The target is an HTH iclR-type domain-containing protein from Phenylobacterium.

Target sequence: MAQPIVPLLRENYASIAKDLLTPLVDVLNVGRDRTGGDLDSLLIILVVALRTAEDRRIAGMTLEQVLNGEVQSYPSLTTNVRSIADSTSIPKETVRRKVGALIEAGWIAREDHSLALTPLASRMLTDVRESLFLMAVRNHQTVLPYAERAADEA

Starting minibinder sequence: MSKKEVYQKIAKEVEELLEEEKDKLTPVEKFILKLLISAFKHDPENGAAEEYLKHAYEKLKNKPKVKKVLEKVMGEAKEAN

This is the structural model for those sequences.
Amino acid sequence: MAQPIVPLLRENYASIAKDLLTPLVDVLNVGRDRTGGDLDSLLIILVVALRTAEDRRIAGMTLEQVLNGEVQSYPSLTTNVRSIADSTSIPKETVRRKVGALIEAGWIAREDHSLALTPLASRMLTDVRESLFLMAVRNHQTVLPYAERAADEA
Amino acid sequence: MSKKEVYQKIAKEVEELLEEEKDKLTPVEKFILKLLISAFKHDPENGAAEEYLKHAYEKLKNKPKVKKVLEKVMGEAKEAN
Repeated sequence: MAQPIVPLLRENYASIAKDLLTPLVDVLNVGRDRTGGDLDSLLIILVVALRTAEDRRIAGMTLEQVLNGEVQSYPSLTTNVRSIADSTSIPKETVRRKVGALIEAGWIAREDHSLALTPLASRMLTDVRESLFLMAVRNHQTVLPYAERAADEA
Repeated sequence: MSKKEVYQKIAKEVEELLEEEKDKLTPVEKFILKLLISAFKHDPENGAAEEYLKHAYEKLKNKPKVKKVLEKVMGEAKEAN
């Protein structure tokens, strides 16, 4: 079964809610603060980042190629204002305005008809990335006892 | 003064500039200053705050009061390093 642990988590939500929500709130607070105090900007940045990372994975780009600004033309994951709006449910006009501001701020660049994070933005987001690492570790610690119980009971 | 104390001072100076000039700045220009404030408050990577300061300067140097403050804080950041 794809998710044998989720029913156990659901049954025990009262015991784990704080452990699940605390790191998520921390990511959102750090992210909002580092992106100009605006959660819509954070969400837009995260969508660009995940699509950029997926494009680079499919292209097999090395870190050195990314840092050197090499462009890969694999258009199956084109990132533009429409695709961002579809992914976030933020109105298209709002996305357009905020993407324009992020471009002027030097955080997003247009590369080969797609939008990508700049290397400077990636460095400016270091604390956000670190908070994601901490959340992943905390979530692993939270889930592990239930994964062990599911395995023992199977 | 330590580098951390200088950077906090720089963040406050840019905050004061933003408040003083907010009625004269476009939304994008205010956004750039907010990102600059955050960069100096948090110093996310060695050199990133200073690099962003150069970007902000290039974008905002056509506004005399902003240019003057950014040149001042560029000098302060250089001396802290």

The structures and binding outcomes described here are computer predictions, not laboratory measurements.

The first mutant, G47A, was expected to bind about as well as the starting design. Gly47, in the loop before the binder's third helix, only grazed the target's Arg123, and alanine made no lasting contact. Elsewhere, the binder's Ser38 gained hydrogen bonds to the target's Asp33, while its Pro44 and His55 lost some contact. The starting design remained the running best.

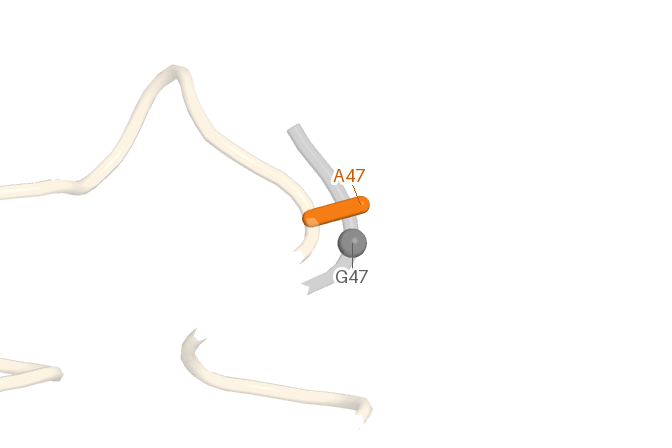
G47A, with the old residue in gray and the new one in orange; target residues, blue in these close-ups, are too far away to be drawn here. Throughout, dashed lines are the polar contacts of just the one model drawn; the text goes by what most predictions agree on, which may be fewer bonds.

A48P also left the expected binding essentially unchanged. Ala48, early in the binder's third helix, lay just within reach of the target's Leu120, Arg123 and Met124, and proline rested more fully against the last two. Proline is often tolerated near the start of a helix, which may be why it did no harm, but the mutation was not kept.

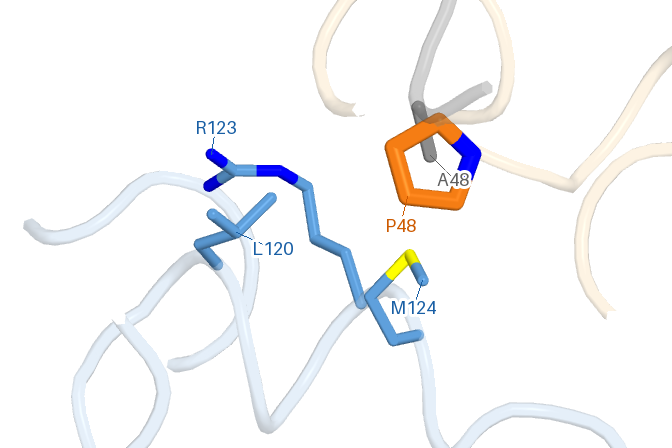
A48P beside the target's Leu120, Arg123 and Met124.

With K59V, the design was expected to be a stronger binder. Lys59, further along the third helix, had formed a salt bridge with the target's Glu104, and valine simply leaned against that residue. The binder's Ile32 also reached Glu104, and its Glu45 paired with the target's Arg123. An exposed salt bridge is often worth little, because water competes for both charges, so this one may have been easy to give up. The mutant became the running best.

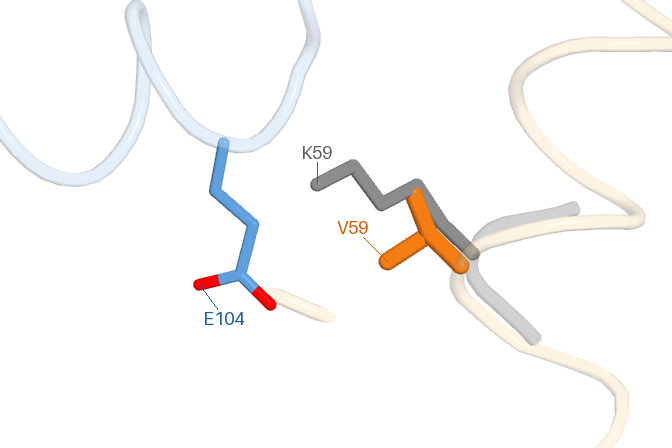
K59V next to the target's Glu104.

The next mutant combined P44S and H55F, and it was expected to be a stronger binder than the running best. In the binder's loop, Pro44 had touched the target's Met124, whereas serine met Thr126 and hydrogen-bonded to Asp127. The binder's nearby Asn46 gained hydrogen bonds to the target's Thr126 and the backbone of Arg123. On the third helix, phenylalanine gave up His55's hydrogen bonds to the target backbone at Glu104, Ala105 and Gly106, but still covered the last two. Either the new polar network or the more hydrophobic ring could have been responsible, and both mutations were carried forward.

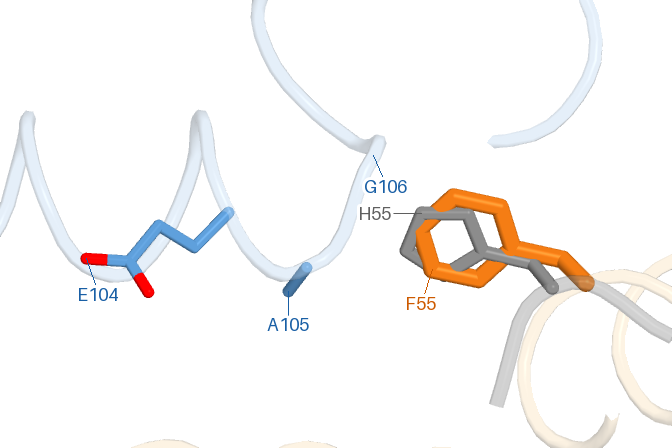
H55F with the target's Glu104, Ala105 and Gly106.

I32W and N46Y together gave what was expected to be a much weaker binder. Ile32, on the binder's second helix, had sat against the target's Ala105, while Asn46 had tied the loop to the target's Arg123 and Thr126. The mutant could not be placed on the target with any confidence, so its contacts were unknown. Crowding by the large rings was a plausible cause, though neither mutation could be singled out, and both were dropped.

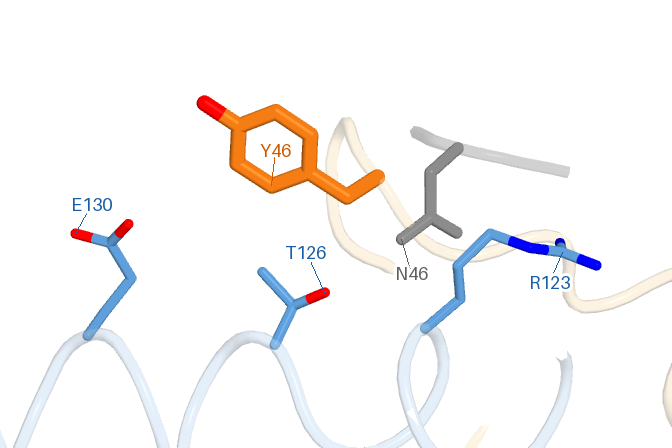
N46Y, laid onto the earlier design's pose, near the target's Arg123, Thr126 and Glu130.

The L35R mutant was expected to be a far weaker binder than the running best. Leu35, on the second helix, had nestled against the target's Thr35 and Trp107. Arginine kept those neighbors, reached Arg34 and Gly36, and hydrogen-bonded to the backbone of Asp33 and Arg34. Meanwhile, the binder's His42 lost its hydrogen bond to the target's Asp33. The added contacts probably could not pay for fitting a long, charged side chain into a partly hydrophobic site.

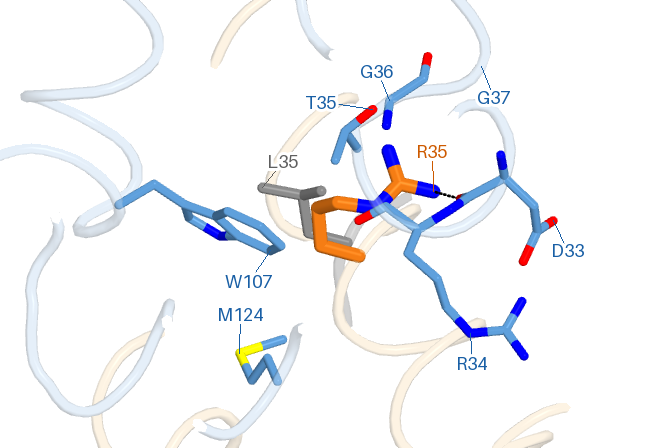
L35R among the target's Asp33, Arg34, Thr35, Gly36 and Trp107.

F55M was expected to make the design a weaker binder. The binder's Phe55 had lain across the target's Ala105 and Gly106, and methionine only skimmed them. Such small residues leave a shallow surface, which a flat, rigid ring may cover more readily than a flexible chain. Phenylalanine stayed.

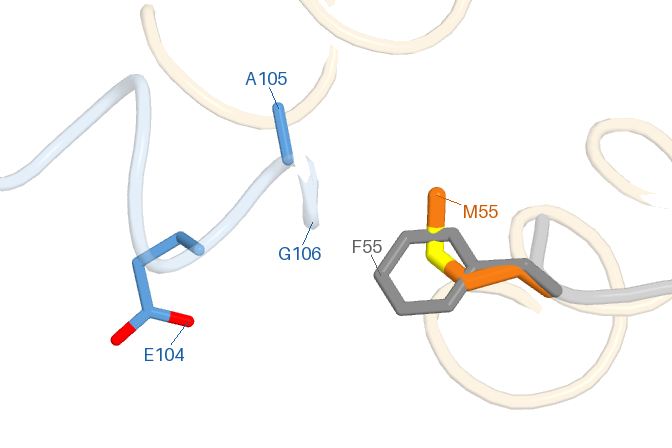
F55M facing the target's Glu104, Ala105 and Gly106.

For V28F, the expectation was a weaker binder. Val28, near the start of the binder's second helix, had touched the target's Ala101 and Glu104. Phenylalanine shifted that contact to Glu104 and Ala105, and the binder's Phe31 lost Ala101 as well. The ring may have been too bulky to sit as valine had against this target helix, and it was not kept.

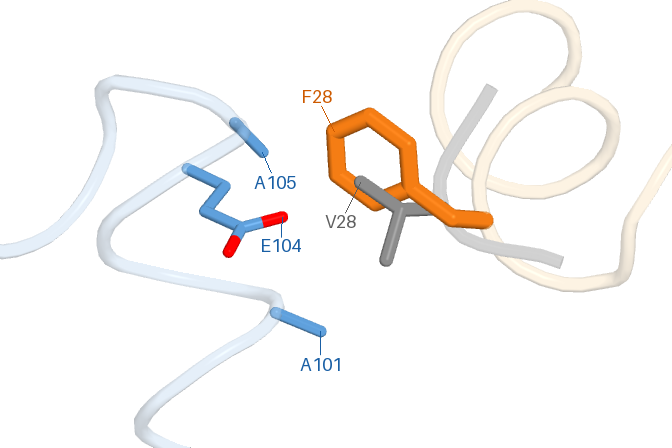
V28F alongside the target's Ala101, Glu104 and Ala105.

The I32S mutant was expected to be a much weaker binder. Serine made no lasting contact where Ile32 had met the target's Ala105. Its neighbors on the binder suffered too, as Val28 came away from the target's Glu104 and Phe31 from Ala105. Despite some new contacts elsewhere, the result suggested that isoleucine held together a hydrophobic cluster that a small, polar side chain could not sustain.

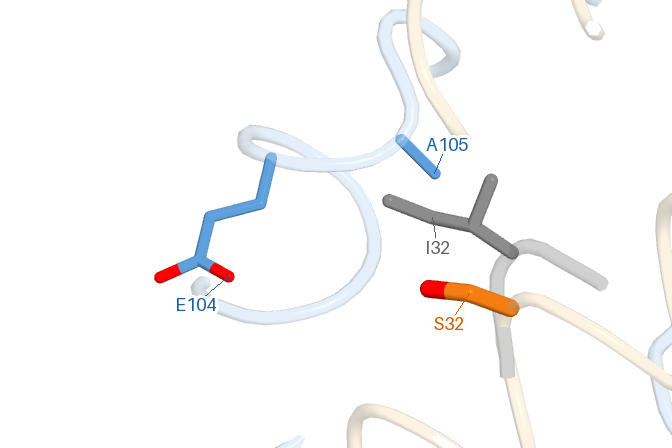
I32S near the target's Glu104 and Ala105.

A48H was expected to yield a weaker binder. In the running best, the binder's Ala48 fitted against the target's Arg123 and Met124, but histidine kept only Arg123. The binder's loop also loosened, with Ser44 losing the target's Thr126 and Asp127, and Asn46 losing its hydrogen bond to the Arg123 backbone. Given that compact proline had been tolerated earlier, the larger histidine probably took up room the loop needed.

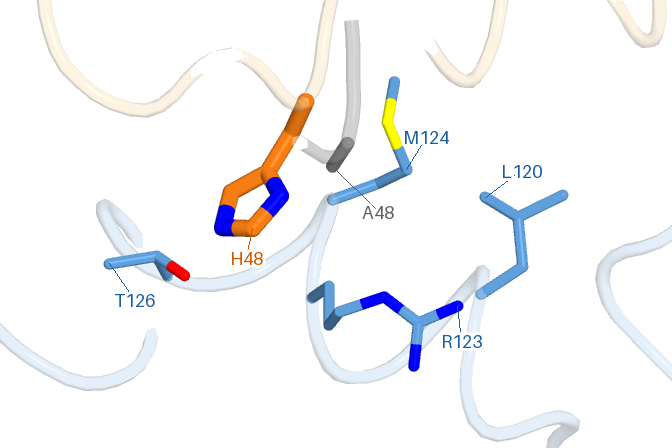
A48H with the target's Leu120, Arg123, Met124 and Thr126.

With L35K, the design was expected to be a far weaker binder. The binder's Leu35 had touched the target's Thr35 and Trp107, but with lysine there was no reliable bound arrangement to inspect. Taken with the arginine result, this suggested that the site was a poor home for a long, positively charged side chain.

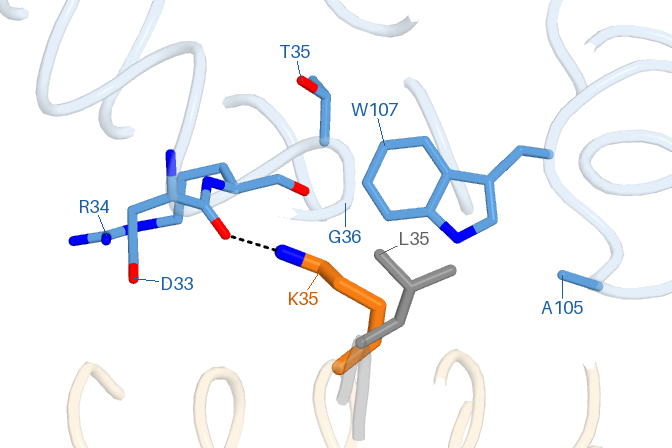
L35K shown with the target's Asp33, Arg34, Thr35, Gly36, Ala105 and Trp107.

The F31Y mutant was expected to bind about as well as the running best. Phe31, on the binder's second helix, spanned the target's Gly36, Ala101, Leu102 and Ala105. Tyrosine kept all but Ala101, and it both touched Thr35 and hydrogen-bonded to its backbone. A buried hydroxyl must give up its bonds to water, so the new bond may only have covered that cost. Phenylalanine was retained.

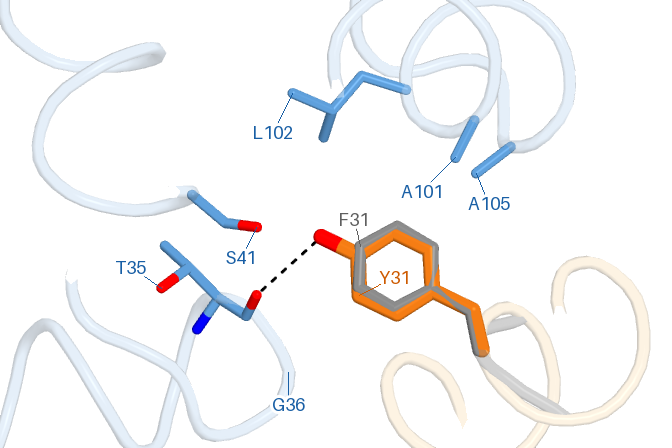
F31Y amid the target's Thr35, Gly36, Ala101, Leu102 and Ala105.

F55L made little difference to the expected binding. Leucine only brushed the target's Ala105, Gly106 and Leu120, in place of the fuller contact that the binder's Phe55 made with the first two. An aromatic ring was therefore apparently not essential. Methionine had made similarly light contact and fared worse, a difference the contacts did not explain. The running best stood.

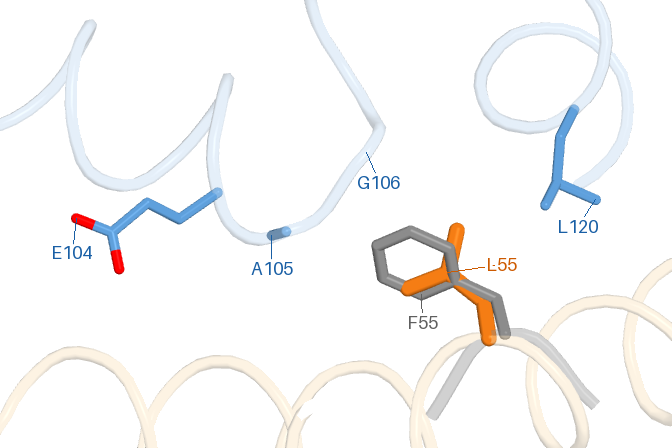
F55L by the target's Glu104, Ala105, Gly106 and Leu120.

Pairing S38F with N46G produced what was expected to be a much weaker binder. Ser38, on the binder's second helix, had been only loosely in touch with the target's Asp33 and Arg34. Phenylalanine pressed against Asp33 and Gly36, and the binder's His42 lost its hydrogen bonds to Asp33 and Arg34. At position 46, glycine lost asparagine's hold on the target's Arg123 and Thr126. With separate polar patches disturbed at once, the blame could not be divided, and neither mutation was kept.

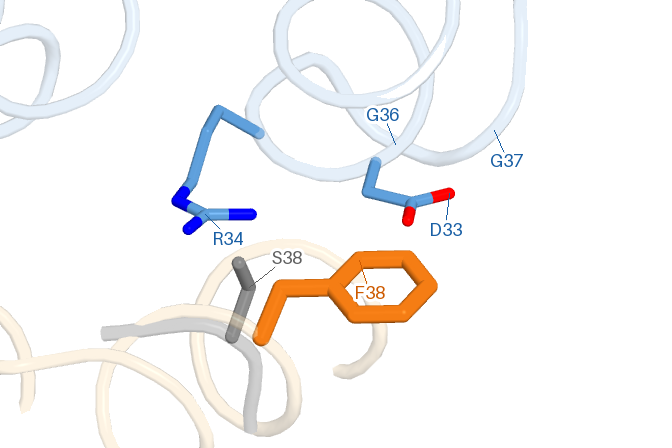
S38F close to the target's Asp33, Arg34, Gly36 and Gly37.

V28N was expected to be neither a stronger nor a weaker binder. Like the binder's Val28, asparagine touched the target's Ala101 and Glu104, and it added a hydrogen bond to Glu104. Set beside the phenylalanine result, this suggested that size mattered more than polarity here. Valine stayed in place.

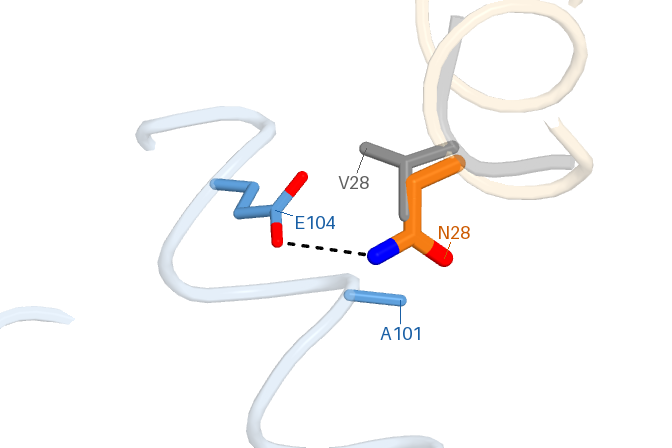
V28N against the target's Ala101 and Glu104.

The mutant carrying L35I and N46V was expected to be a weaker binder. At binder position 35, isoleucine kept the target's Trp107 but lost Thr35. Valine at position 46 still touched the target's Arg123 and Thr126, but without asparagine's hydrogen bonds. The binder's Ser44 and His42 also lost hydrogen bonds, to the target's Asp127 and Arg34 respectively. Either the weakened polar network or the branched shape of isoleucine could have been at fault, and both mutations were discarded.

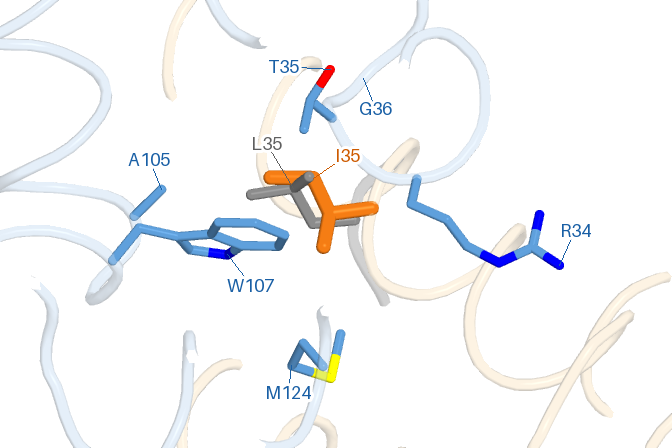
L35I with the target's Arg34, Thr35, Gly36, Ala105, Trp107 and Met124.

L35A was expected to make the design a stronger binder. Alanine kept leucine's contact with the target's Trp107 and gave up Thr35. The binder's Phe31 left the target's Ala101 and picked up both Thr35 and Trp107, while its Ser38 drew closer to the target's Asp33. The gain came even though the binder's His42 lost its hydrogen bonds to Asp33 and Arg34. A small side chain probably let the neighbors settle more snugly, which would also fit the poor showing of arginine and lysine. This mutant became the running best.

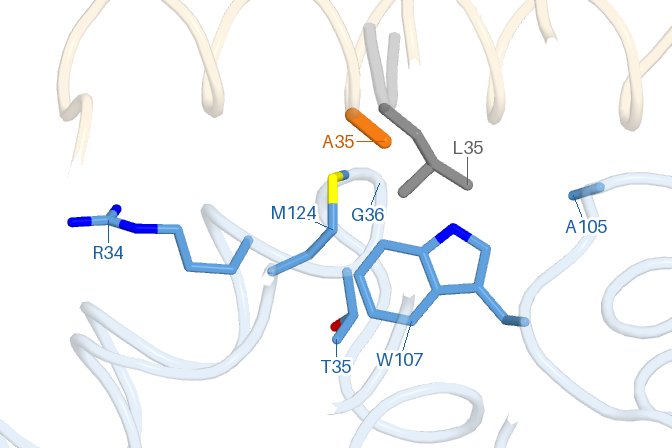
L35A with the target's Arg34, Thr35, Gly36, Ala105, Trp107 and Met124.

On that background, S38F alone was expected to give a weaker binder. The binder's Ser38 now hydrogen-bonded to the target's Asp33 and lay against both Asp33 and Arg34. Phenylalanine kept only a nonpolar contact with Asp33. A bulky, hydrophobic ring seemed a poor match for this charged patch, which may also have contributed when it was paired with N46G. Serine was retained.

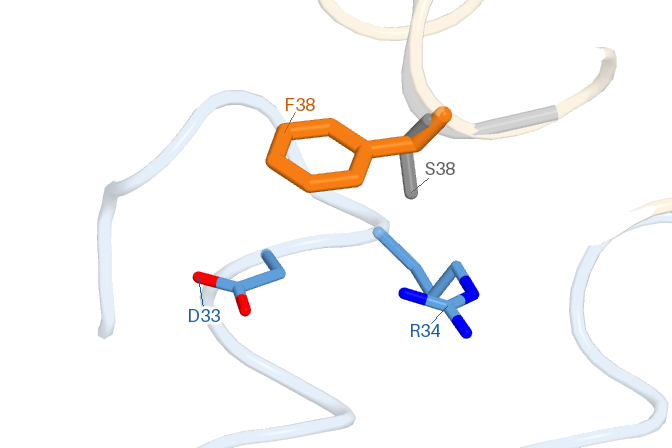
S38F beside the target's Asp33 and Arg34.

The best design overall carried L35A, P44S, H55F and K59V. It was expected to be a much stronger binder than the starting design, and its interface was predicted with confidence.

Final sequence: MSKKEVYQKIAKEVEELLEEEKDKLTPVEKFILKALISAFKHDSENGAAEEYLKFAYEVLKNKPKVKKVLEKVMGEAKEAN

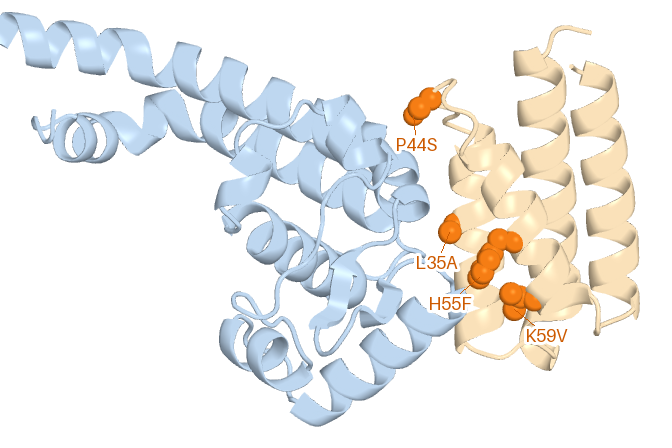
The final complex, with the target in pale blue, the binder in pale orange and the side chains that differ from the start as orange spheres.

For this target, the predictions favored a closely fitted hydrophobic center around its Leu102, Ala105 and Trp107. On the binder, that meant phenylalanine or tyrosine at 31, a hydrophobic isoleucine at 32 and a small alanine at 35. Position 28 suited a modestly sized residue, and 55 suited phenylalanine or leucine. Valine was preferred to lysine at 59, although it made no steady contact in the final complex. The binder's Tyr52 and Glu51 were never varied, but the former lay against the target's Trp107, Leu120 and Met124, and the latter formed a salt bridge with Arg123.

Around that center, the favored designs used small polar side chains: the binder's Ser38 for the target's Asp33, Ser44 for Asp127, and Asn46 for Arg123 and Thr126, with a compact residue at 48. The evidence for 44 and 46 was less direct, since neither was changed alone. The predictions argued against long, positively charged residues at 35, serine at 32, methionine at 55, and bulky rings at 28, 38 or 48. Extra hydrogen bonds did not by themselves improve predicted binding, and side chains that left their neighbors room to fit generally fared better.